The target is (3R)-hydroxymyristoyl-ACP dehydratase from Candidatus Accumulibacter.

Target sequence: MCLMPHVQQIRIDDTSATLQLTVVPSLDYFPGHFPNHPILPGVVQVDWVVRLARQYLGVRCTGFSALRALKFSAPILPGRRLSLQIDWSPERQCLDFAYCDGKRPMSSGQIFFAIGAAG

Starting nanobody, numbered sequentially along the chain: EVQLVESGGGLVRAGGSLRLSCAASLRSSSDRVVEMGWFRQDPGKEREFVAAINWSSGSTSYPDSVKGRFTISKDNARNAVYLQMNNLKPEDTAVYYCAVLIRLSSPGLFGLYWGQGTQVTVSS

Here is the predicted structure of the unmutated complex.
Amino acid sequence: MCLMPHVQQIRIDDTSATLQLTVVPSLDYFPGHFPNHPILPGVVQVDWVVRLARQYLGVRCTGFSALRALKFSAPILPGRRLSLQIDWSPERQCLDFAYCDGKRPMSSGQIFFAIGAAG
Amino acid sequence: EVQLVESGGGLVRAGGSLRLSCAASLRSSSDRVVEMGWFRQDPGKEREFVAAINWSSGSTSYPDSVKGRFTISKDNARNAVYLQMNNLKPEDTAVYYCAVLIRLSSPGLFGLYWGQGTQVTVSS
């Protein structure tokens, strides 16, 4: 499983981003490796949202506060093309995210950051 | 407060092995571990995913850089996770951080917590 998804397309509108992603199978397609059906870990899904928000929305957060409304409705497998919606609310210091495979929701949640942290 | 205690780091020559351990101390008997894993970070670099294990299914995940060399396992009774690291290379040198995703007793609330880190150094 790769460290970051392959971003096929991105649409940015103010503080929101819609990304078309591929969860790239390992660059290592060695013949003879056992097929592995890894599920994209929840910790990785959250980490990707934070990293992509920093990269494409310019989010500069210093402290992690809480995760809310977290849902893992269906497993995300390598090689799938997904949409990821990220919405940044500077007033709430909150990222809302939703991963979808077409119209099928895969996972979603809210990531809250500490307000006023200088650190 | 949820606490993670990591151990098992150290100095080893290339080709050697180490085993990391991490135990999560939950605040409440109602809290449930959803997933545990390992990340690593070398100074001046971004944090890198190393391994994860889903608590209910036992499904494991690894990036290609460690696949076949590292193995994650769990002990449900102790809320503990282990990382067996074999055939270590100098590029595996990093601080290794344990991570836990917990469903908290409050409805709809989850936490993601990190350990203090344990140093792994692989010399040529």
């Amino acid at each position: 499983m790769c460290l970051m998804p392959h971003v096929q397309q991105i649409r940015i509108d103010d503080t929101s981003a819609t990304l078309q992603l591929t969860v790239v199978p390992s660059l290592d397609y060695f013949p003879g490796h056992f097929p592995n059906h890894p599920i994209l870990p929840g910790v990785v899904q959250v980490d990707w949202v934070v990293r992509l928000a920093r990269q494409y929305l310019g989010v500069r957060c210093t402290g992690f506060s809480a995760l809310r409304a977290l849902k893992f409705s269906a497993p995300i497998l390598p090689g799938r093309r997904l949409s990821l919606q990220i919405d940044w609310s500077p007033e709430r210091q909150c990222l809302d995210f939703a991963y979808c495979d077409g119209k099928r929701p895969m996972s979603s949640g809210q990531i809250f950051f500490a307000i006023g942290a200088a650190g | 407060e949820v606490q993670l205690v990591e151990s098992g780091g150290g100095l080893v020559r290339a080709g050697g092995s180490l085993r990391l351990s991490c135990a999560a101390s939950l605040r409440s008997s109602s809290d449930r571990v959803v997933e545990m894993g390992w990340f690593r970070q070398d100074p001046g670099k971004e944090r890198e995913f190393v391994a994860a294990i889903n608590w209910s299914s036992g499904s494991t995940s690894y990036p290609d850089s460690v696949k076949g060399r590292f193995t994650i396992s769990k002990d449900n009774a102790r809320n503990a996770v282990y990382l067996q690291m074999n055939n270590l290379k100098p590029e595996d040198t990093a601080v290794y951080y344990c991570a836990v995703l917990i469903r908290l007793s409050s409805p709809g609330l989850f936490g993601l917590y990190w350990g203090q880190g344990t140093q792994v150094t692989v010399s040529s």

All structures and all shifts in binding described here are computed predictions, with no measurement to confirm them.

The first mutant combines Phe110Met and Leu112Asn in the binder's CDR3, and the calculation strongly disfavors it. In the starting design, Phe110 rests on target Leu70, and Leu112 lies against target Val46, Phe64 and Leu67. The mutant has no reliable docked structure. A polar amide is probably a poor match for that greasy patch, although the methionine may share the blame.

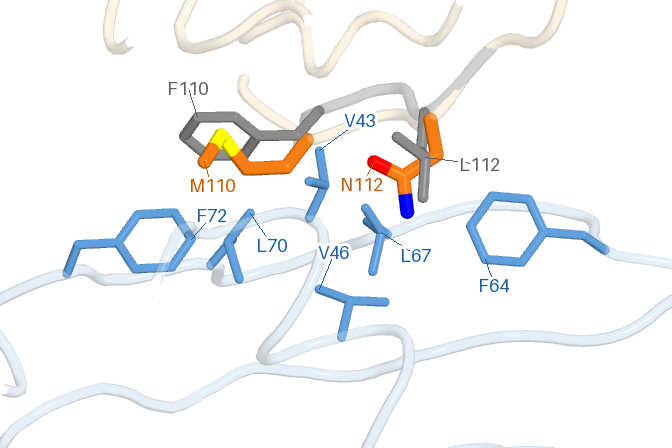
Leu112Asn and Phe110Met laid onto the earlier pose near target Val46, Phe64, Leu67 and Leu70, with old side chains gray, new ones orange and target residues blue. Throughout, dashed lines are the polar contacts of just the one model drawn; the discussion ignores those that don't recur across predictions.

Glu35Gln in CDR1, together with Ser61Gln in CDR2, is also heavily disfavored. Binder Glu35 hydrogen-bonds to the backbone of target Gly42 and Val43, and Ser61 sits against target Pro41. With one charge removed and a small side chain lengthened, the nanobody cannot be placed with confidence. Either change could be responsible.

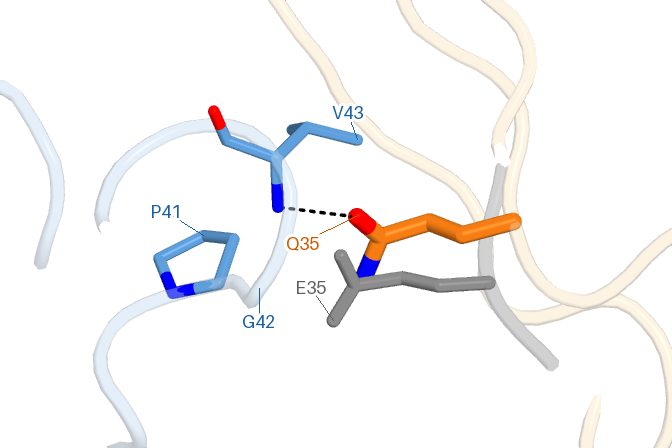
Glu35Gln beside target Pro41, Gly42 and Val43.

Phe110Trp with Leu112Phe is favored by the calculation. Trp110 keeps the contact with target Leu70, adds packing on Leu67 and forms a main-chain hydrogen bond with that residue. Phe112 retains the leucine's partners and also reaches target Val43. Elsewhere, binder Phe49 picks up target Leu27, while binder Asp64 leaves the like-charged target Asp28. The larger rings plausibly cover the hydrophobic surface more fully, and the pair is carried forward as the running best.

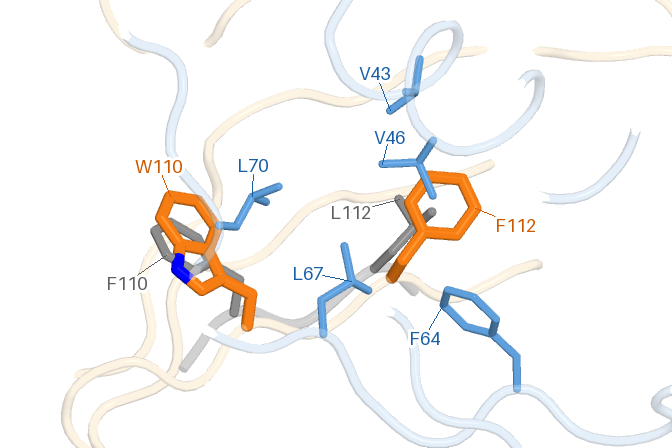
Leu112Phe and Phe110Trp against target Val43, Val46, Phe64, Leu67 and Leu70.

Combining Glu35Ile with the reversion Trp110Phe gives a mutant that is strongly disfavored. Isoleucine cannot accept hydrogen bonds from the backbone of target Gly42 and Val43, and phenylalanine offers target Leu67 and Leu70 a smaller ring. No dependable pose emerges to separate these effects.

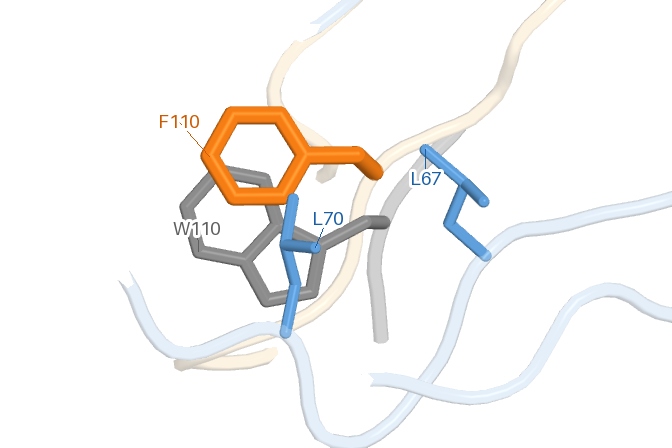
Trp110Phe near target Leu67 and Leu70.

The calculation weighs heavily against Thr60Ser in CDR2 paired with Leu109Arg in CDR3. Binder Thr60 only grazes target Phe30 and Phe34, whereas Leu109 packs along target Arg68. The mutant's placement is uncertain, but setting one arginine beside another suggests charge repulsion.

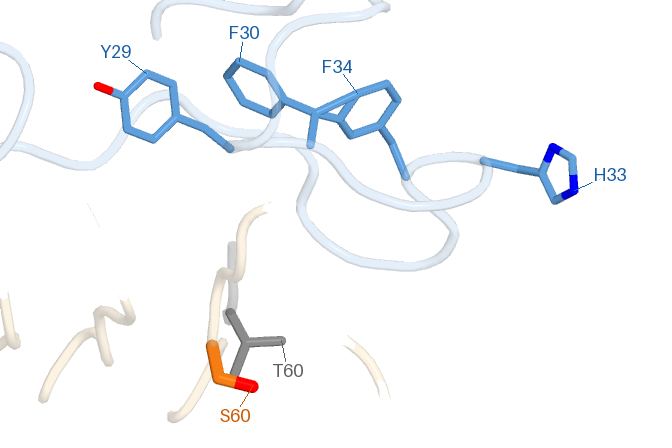
Thr60Ser near target Tyr29, Phe30, His33 and Phe34.

Leu101Tyr, a lone change in CDR3, is sharply disfavored. The leucine nestles against target Leu70 and Phe72, and with tyrosine there the complex is no longer modelled with confidence. A rigid ring tipped with a hydroxyl may be too long or too polar for this space.

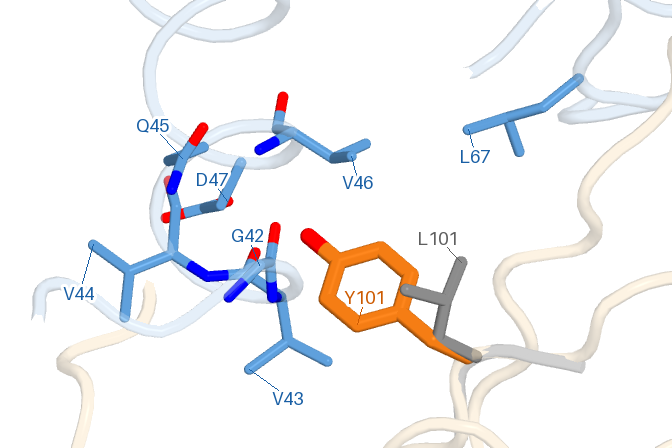
Leu101Tyr laid onto the earlier pose, near target Gly42, Val43, Val46 and Leu67.

The CDR2 pair Ser59Met and Ser61Tyr is disfavored by the calculation. Binder Ser59 has no consistent partner, but in the running best Ser61 hydrogen-bonds to the backbone of target Ile39 and touches Pro41. The mutant yields no trustworthy pose. A tyrosine hydroxyl, so much farther from the main chain, would be unlikely to make the same bond.

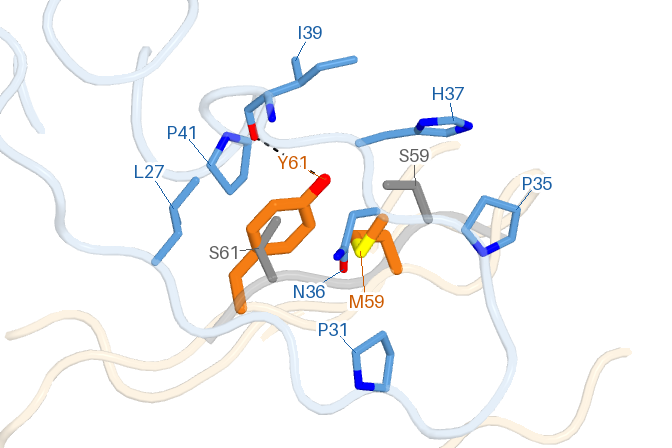
Ser61Tyr and Ser59Met beside target Leu27, His37, Ile39 and Pro41.

Glu35Ser with Leu101Met is likewise disfavored. Met101 keeps target Leu70 and Phe72 and extends to Gly42, Val43 and Leu67. Ser35, however, merely brushes target Pro41, Gly42 and Val43, and the glutamate's hydrogen bonds disappear. Binder Ser59 gains a bond to the backbone of target His37, while binder Phe49 loses target Leu27. The likeliest reading is that extra packing does not repay the loss of the carboxylate.

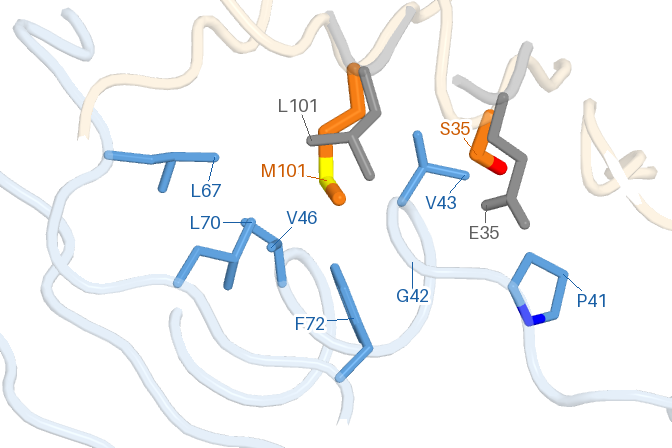
Leu101Met and Glu35Ser among target Pro41, Gly42, Val43, Leu67, Leu70 and Phe72.

For Gly58Ala in CDR2 with Leu109Pro, the calculation is strongly unfavorable. Binder Gly58 makes no regular contact, and Leu109 lies on target Arg68. Proline shortens that side chain and constrains the backbone where CDR3 meets a target strand. This could explain why no convincing pose is found, though the glycine's flexibility may matter too.

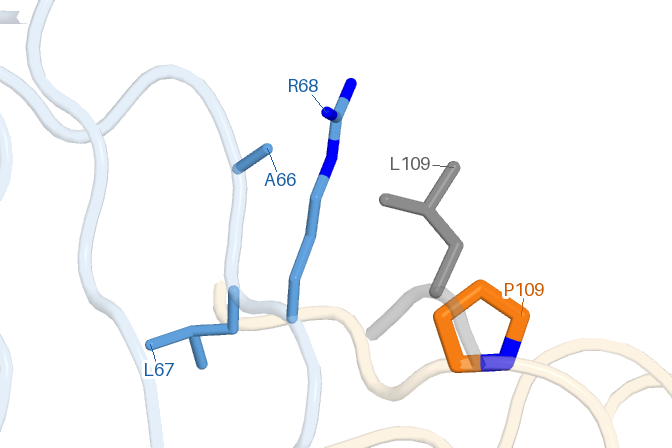
Leu109Pro next to target Ala66, Leu67 and Arg68.

Phe112His on its own is strongly disfavored. The phenylalanine is surrounded by target Val43, Val46, Phe64 and Leu67, and the histidine mutant has no secure placement. A ring alone is evidently not enough: these side chains offer no hydrogen-bond partners for histidine's nitrogens.

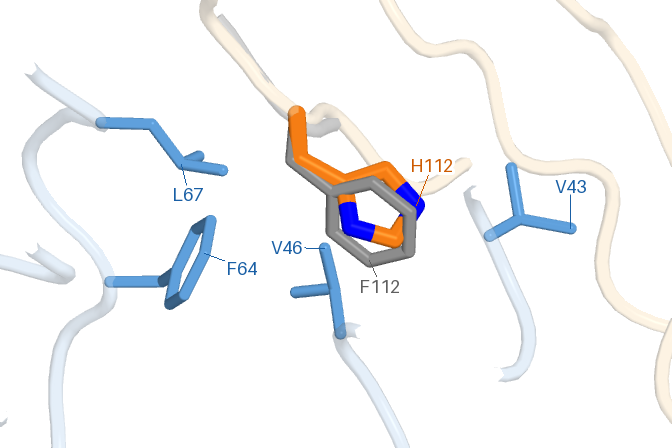
Phe112His laid onto the earlier pose, facing target Val43, Val46, Phe64 and Leu67.

The single CDR3 change Gly108Leu is also disfavored by a wide margin. Binder Gly108 makes a main-chain hydrogen bond with target Ala69, and the mutant cannot be docked reliably. Leucine has the same backbone groups, so the difficulty probably lies in its bulk or in a loop conformation that suits glycine.

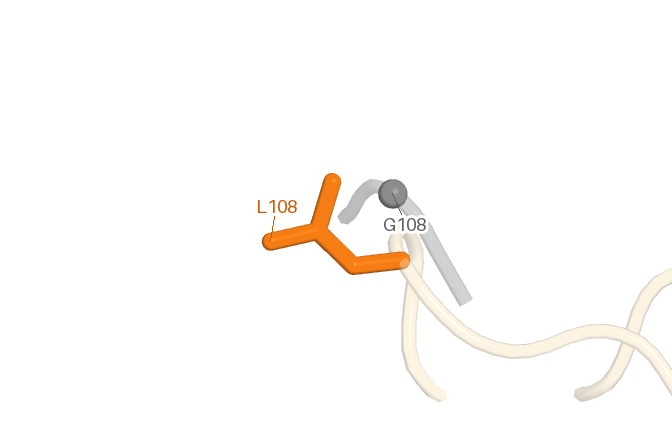
Gly108Leu, with no target residue close enough to be drawn.

Val34Tyr in CDR1 is favored by the calculation. The valine has no steady partner, whereas the tyrosine reaches target Phe72. Binder Lys67 also gains contact with target Tyr29, and binder Phe49 loses target Leu27. The predicted benefit belongs to this one change and probably comes from the new aromatic packing. Tyr34 joins Trp110 and Phe112 in the running best.

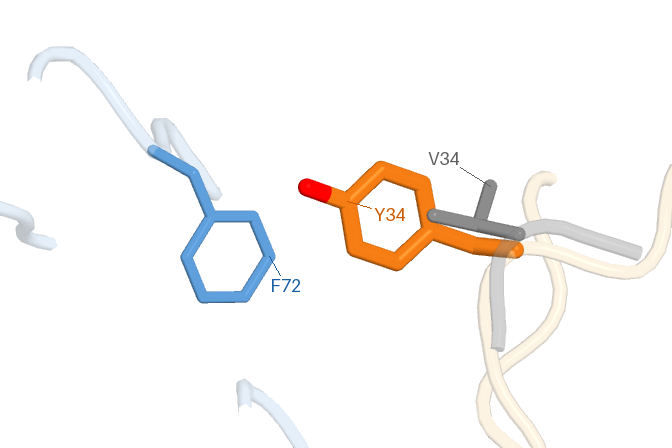
Val34Tyr beside target Phe72.

Leu109Ile with Gly111Asp, both in CDR3, is heavily disfavored. Ile109 gives up the packing on target Arg68 and only skims Leu70. Asp111, replacing a glycine with no stable contact, comes near target Leu67 and Arg68 but forms no salt bridge. The whole binder shifts: its Leu101 and Trp114 gain target Val43 and Phe64, respectively, while its Ser61 loses target Ile39 and Pro41 and its Lys67 leaves target Tyr29. Altering this loop appears to disturb distant parts of the interface.

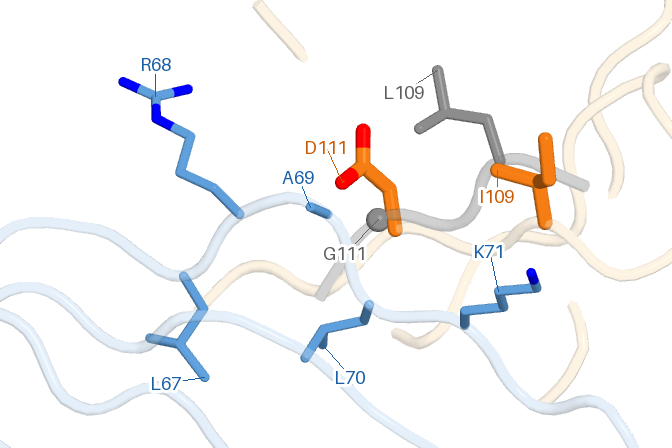
Leu109Ile and Gly111Asp near target Leu67, Arg68 and Leu70, with the old binder laid onto the new pose.

The calculation strongly disfavors Ser61Tyr combined with Gly108Met. Tyr61 packs on target Leu27, Ile39 and Pro41 but lacks the serine's hydrogen bond to the Ile39 backbone. Met108 scarcely meets target Ala69, and the main-chain bond there is gone as well. Added bulk seems a poor exchange for these polar links.

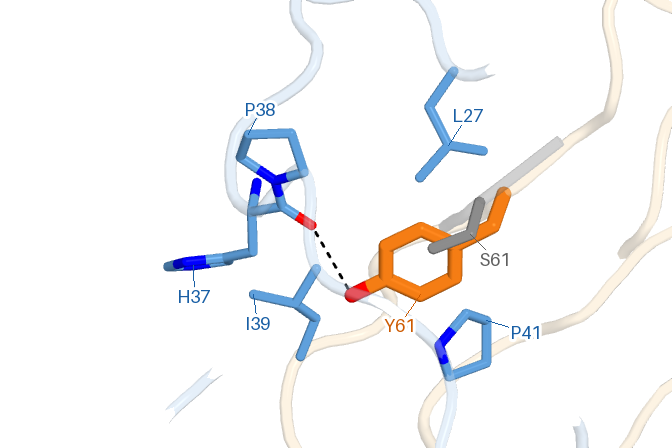
Ser61Tyr against target Leu27, Ile39 and Pro41.

Ser61Val plus Leu101Val is strongly disfavored too. Valine at 61 has no hydroxyl for the backbone of target Ile39, and at 101 it may fall short of target Gly42, Leu70 and Phe72, which the leucine now touches. Without a credible pose, both explanations remain tentative.

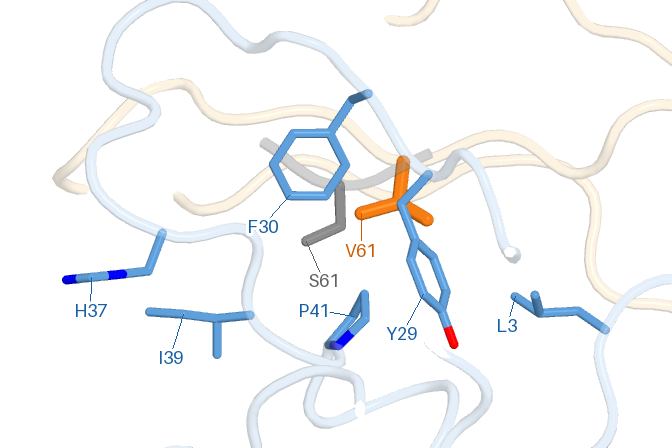
Ser61Val near target Phe30, His37, Ile39 and Pro41.

Glu35Tyr with Thr60Val meets a strongly unfavorable calculation. Binder Thr60 has no persistent contact in the running best, so suspicion falls on replacing the carboxylate at target Gly42 and Val43 with a bulky neutral ring. The mutant's pose is too uncertain to confirm this.

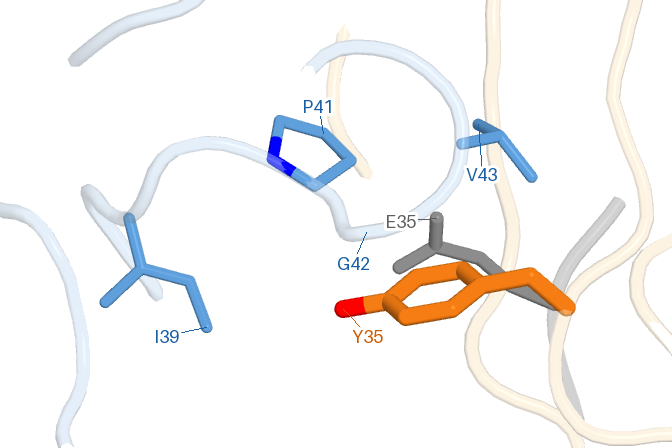
Glu35Tyr beside target Ile39, Pro41, Gly42 and Val43.

Glu35Asp, accompanied by Val100Ile in CDR3, is favored by the calculation. Asp35 preserves the hydrogen bonds to target Gly42 and Val43, and its packing moves from Pro41 and Val43 to Gly42. Ile100 lightly touches target Val43, where valine had no steady contact. Binder Tyr34, Glu46 and Asn54 gain packing on target Gly42, Arg51 and Ile39, respectively, while binder Lys67 loses target Tyr29. A shorter acid may let the surfaces settle closer, though neither change is tested alone. Both enter the running best.

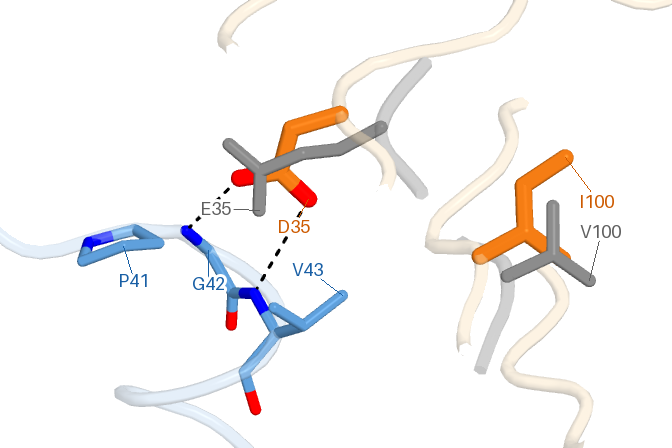
Glu35Asp and Val100Ile near target Pro41, Gly42 and Val43.

Phe112Ile is disfavored by the calculation. Isoleucine touches the same target residues, Val43, Val46, Phe64 and Leu67, so the local contacts do not explain the result. Farther away, binder Glu46 loses its packing on target Arg51. The flat, larger ring may simply fill the patch better, and Phe112 stays.

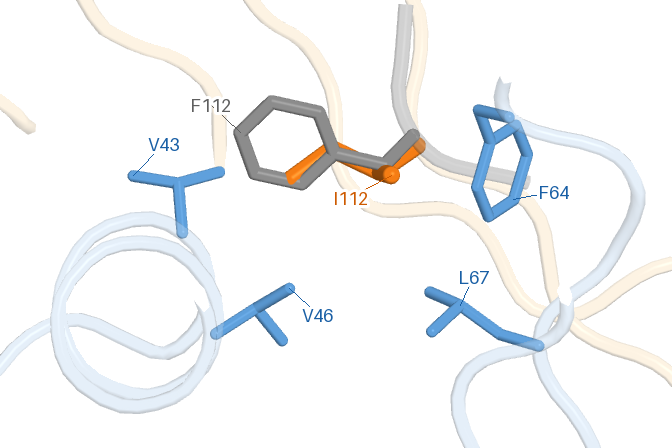
Phe112Ile against target Val43, Val46, Phe64 and Leu67.

The best design overall carries Val34Tyr, Glu35Asp, Val100Ile, Phe110Trp and Leu112Phe. The calculation favors it strongly over the starting nanobody and models its interface with confidence.

Final sequence: EVQLVESGGGLVRAGGSLRLSCAASLRSSSDRVYDMGWFRQDPGKEREFVAAINWSSGSTSYPDSVKGRFTISKDNARNAVYLQMNNLKPEDTAVYYCAILIRLSSPGLWGFYWGQGTQVTVSS

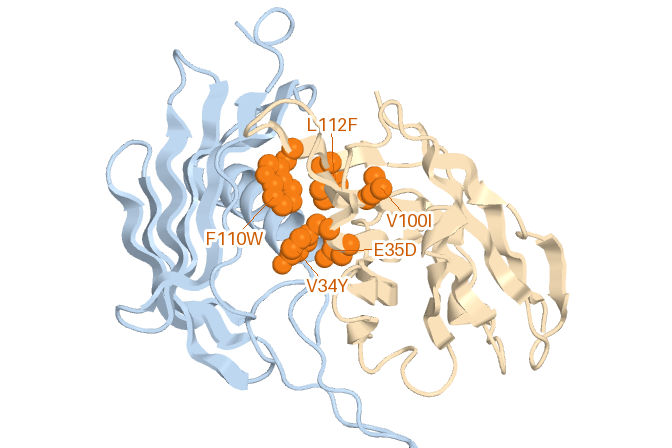
The final complex, with the target pale blue, the binder pale orange and the side chains that differ from the start as orange spheres.

Against this target, the predictions favor broad nonpolar coverage of Val43, Val46, Phe64, Leu67, Leu70 and Phe72. On the binder, that means phenylalanine at 112, tryptophan at 110, leucine at 101 and tyrosine at 34. Polar side chains at 112 and tyrosine at 101 are best avoided.

They also favor polar groups that meet the target's backbone. Binder position 35 appears to need an acid for Gly42 and Val43, and position 61 a serine for Ile39. Every mutant lacking either is disfavored, although each also carries a second change. In CDR3, the predictions support keeping glycine at 108, even though its bond to target Ala69 is not evident in the final model. They more tentatively support leucine at 109, against target Arg68, and glycine at 111.

The binder's framework completes the modelled interface, with Phe39 on target Val43 and Asp47, Phe49 on target Pro41 and Val44, and Glu46 in a salt bridge with target Arg51. These positions are never varied, so their importance rests on contacts alone. Overall, the predictions favor larger rings where hydrophobic surface is within reach, provided the hydrogen bonds to the target's backbone survive.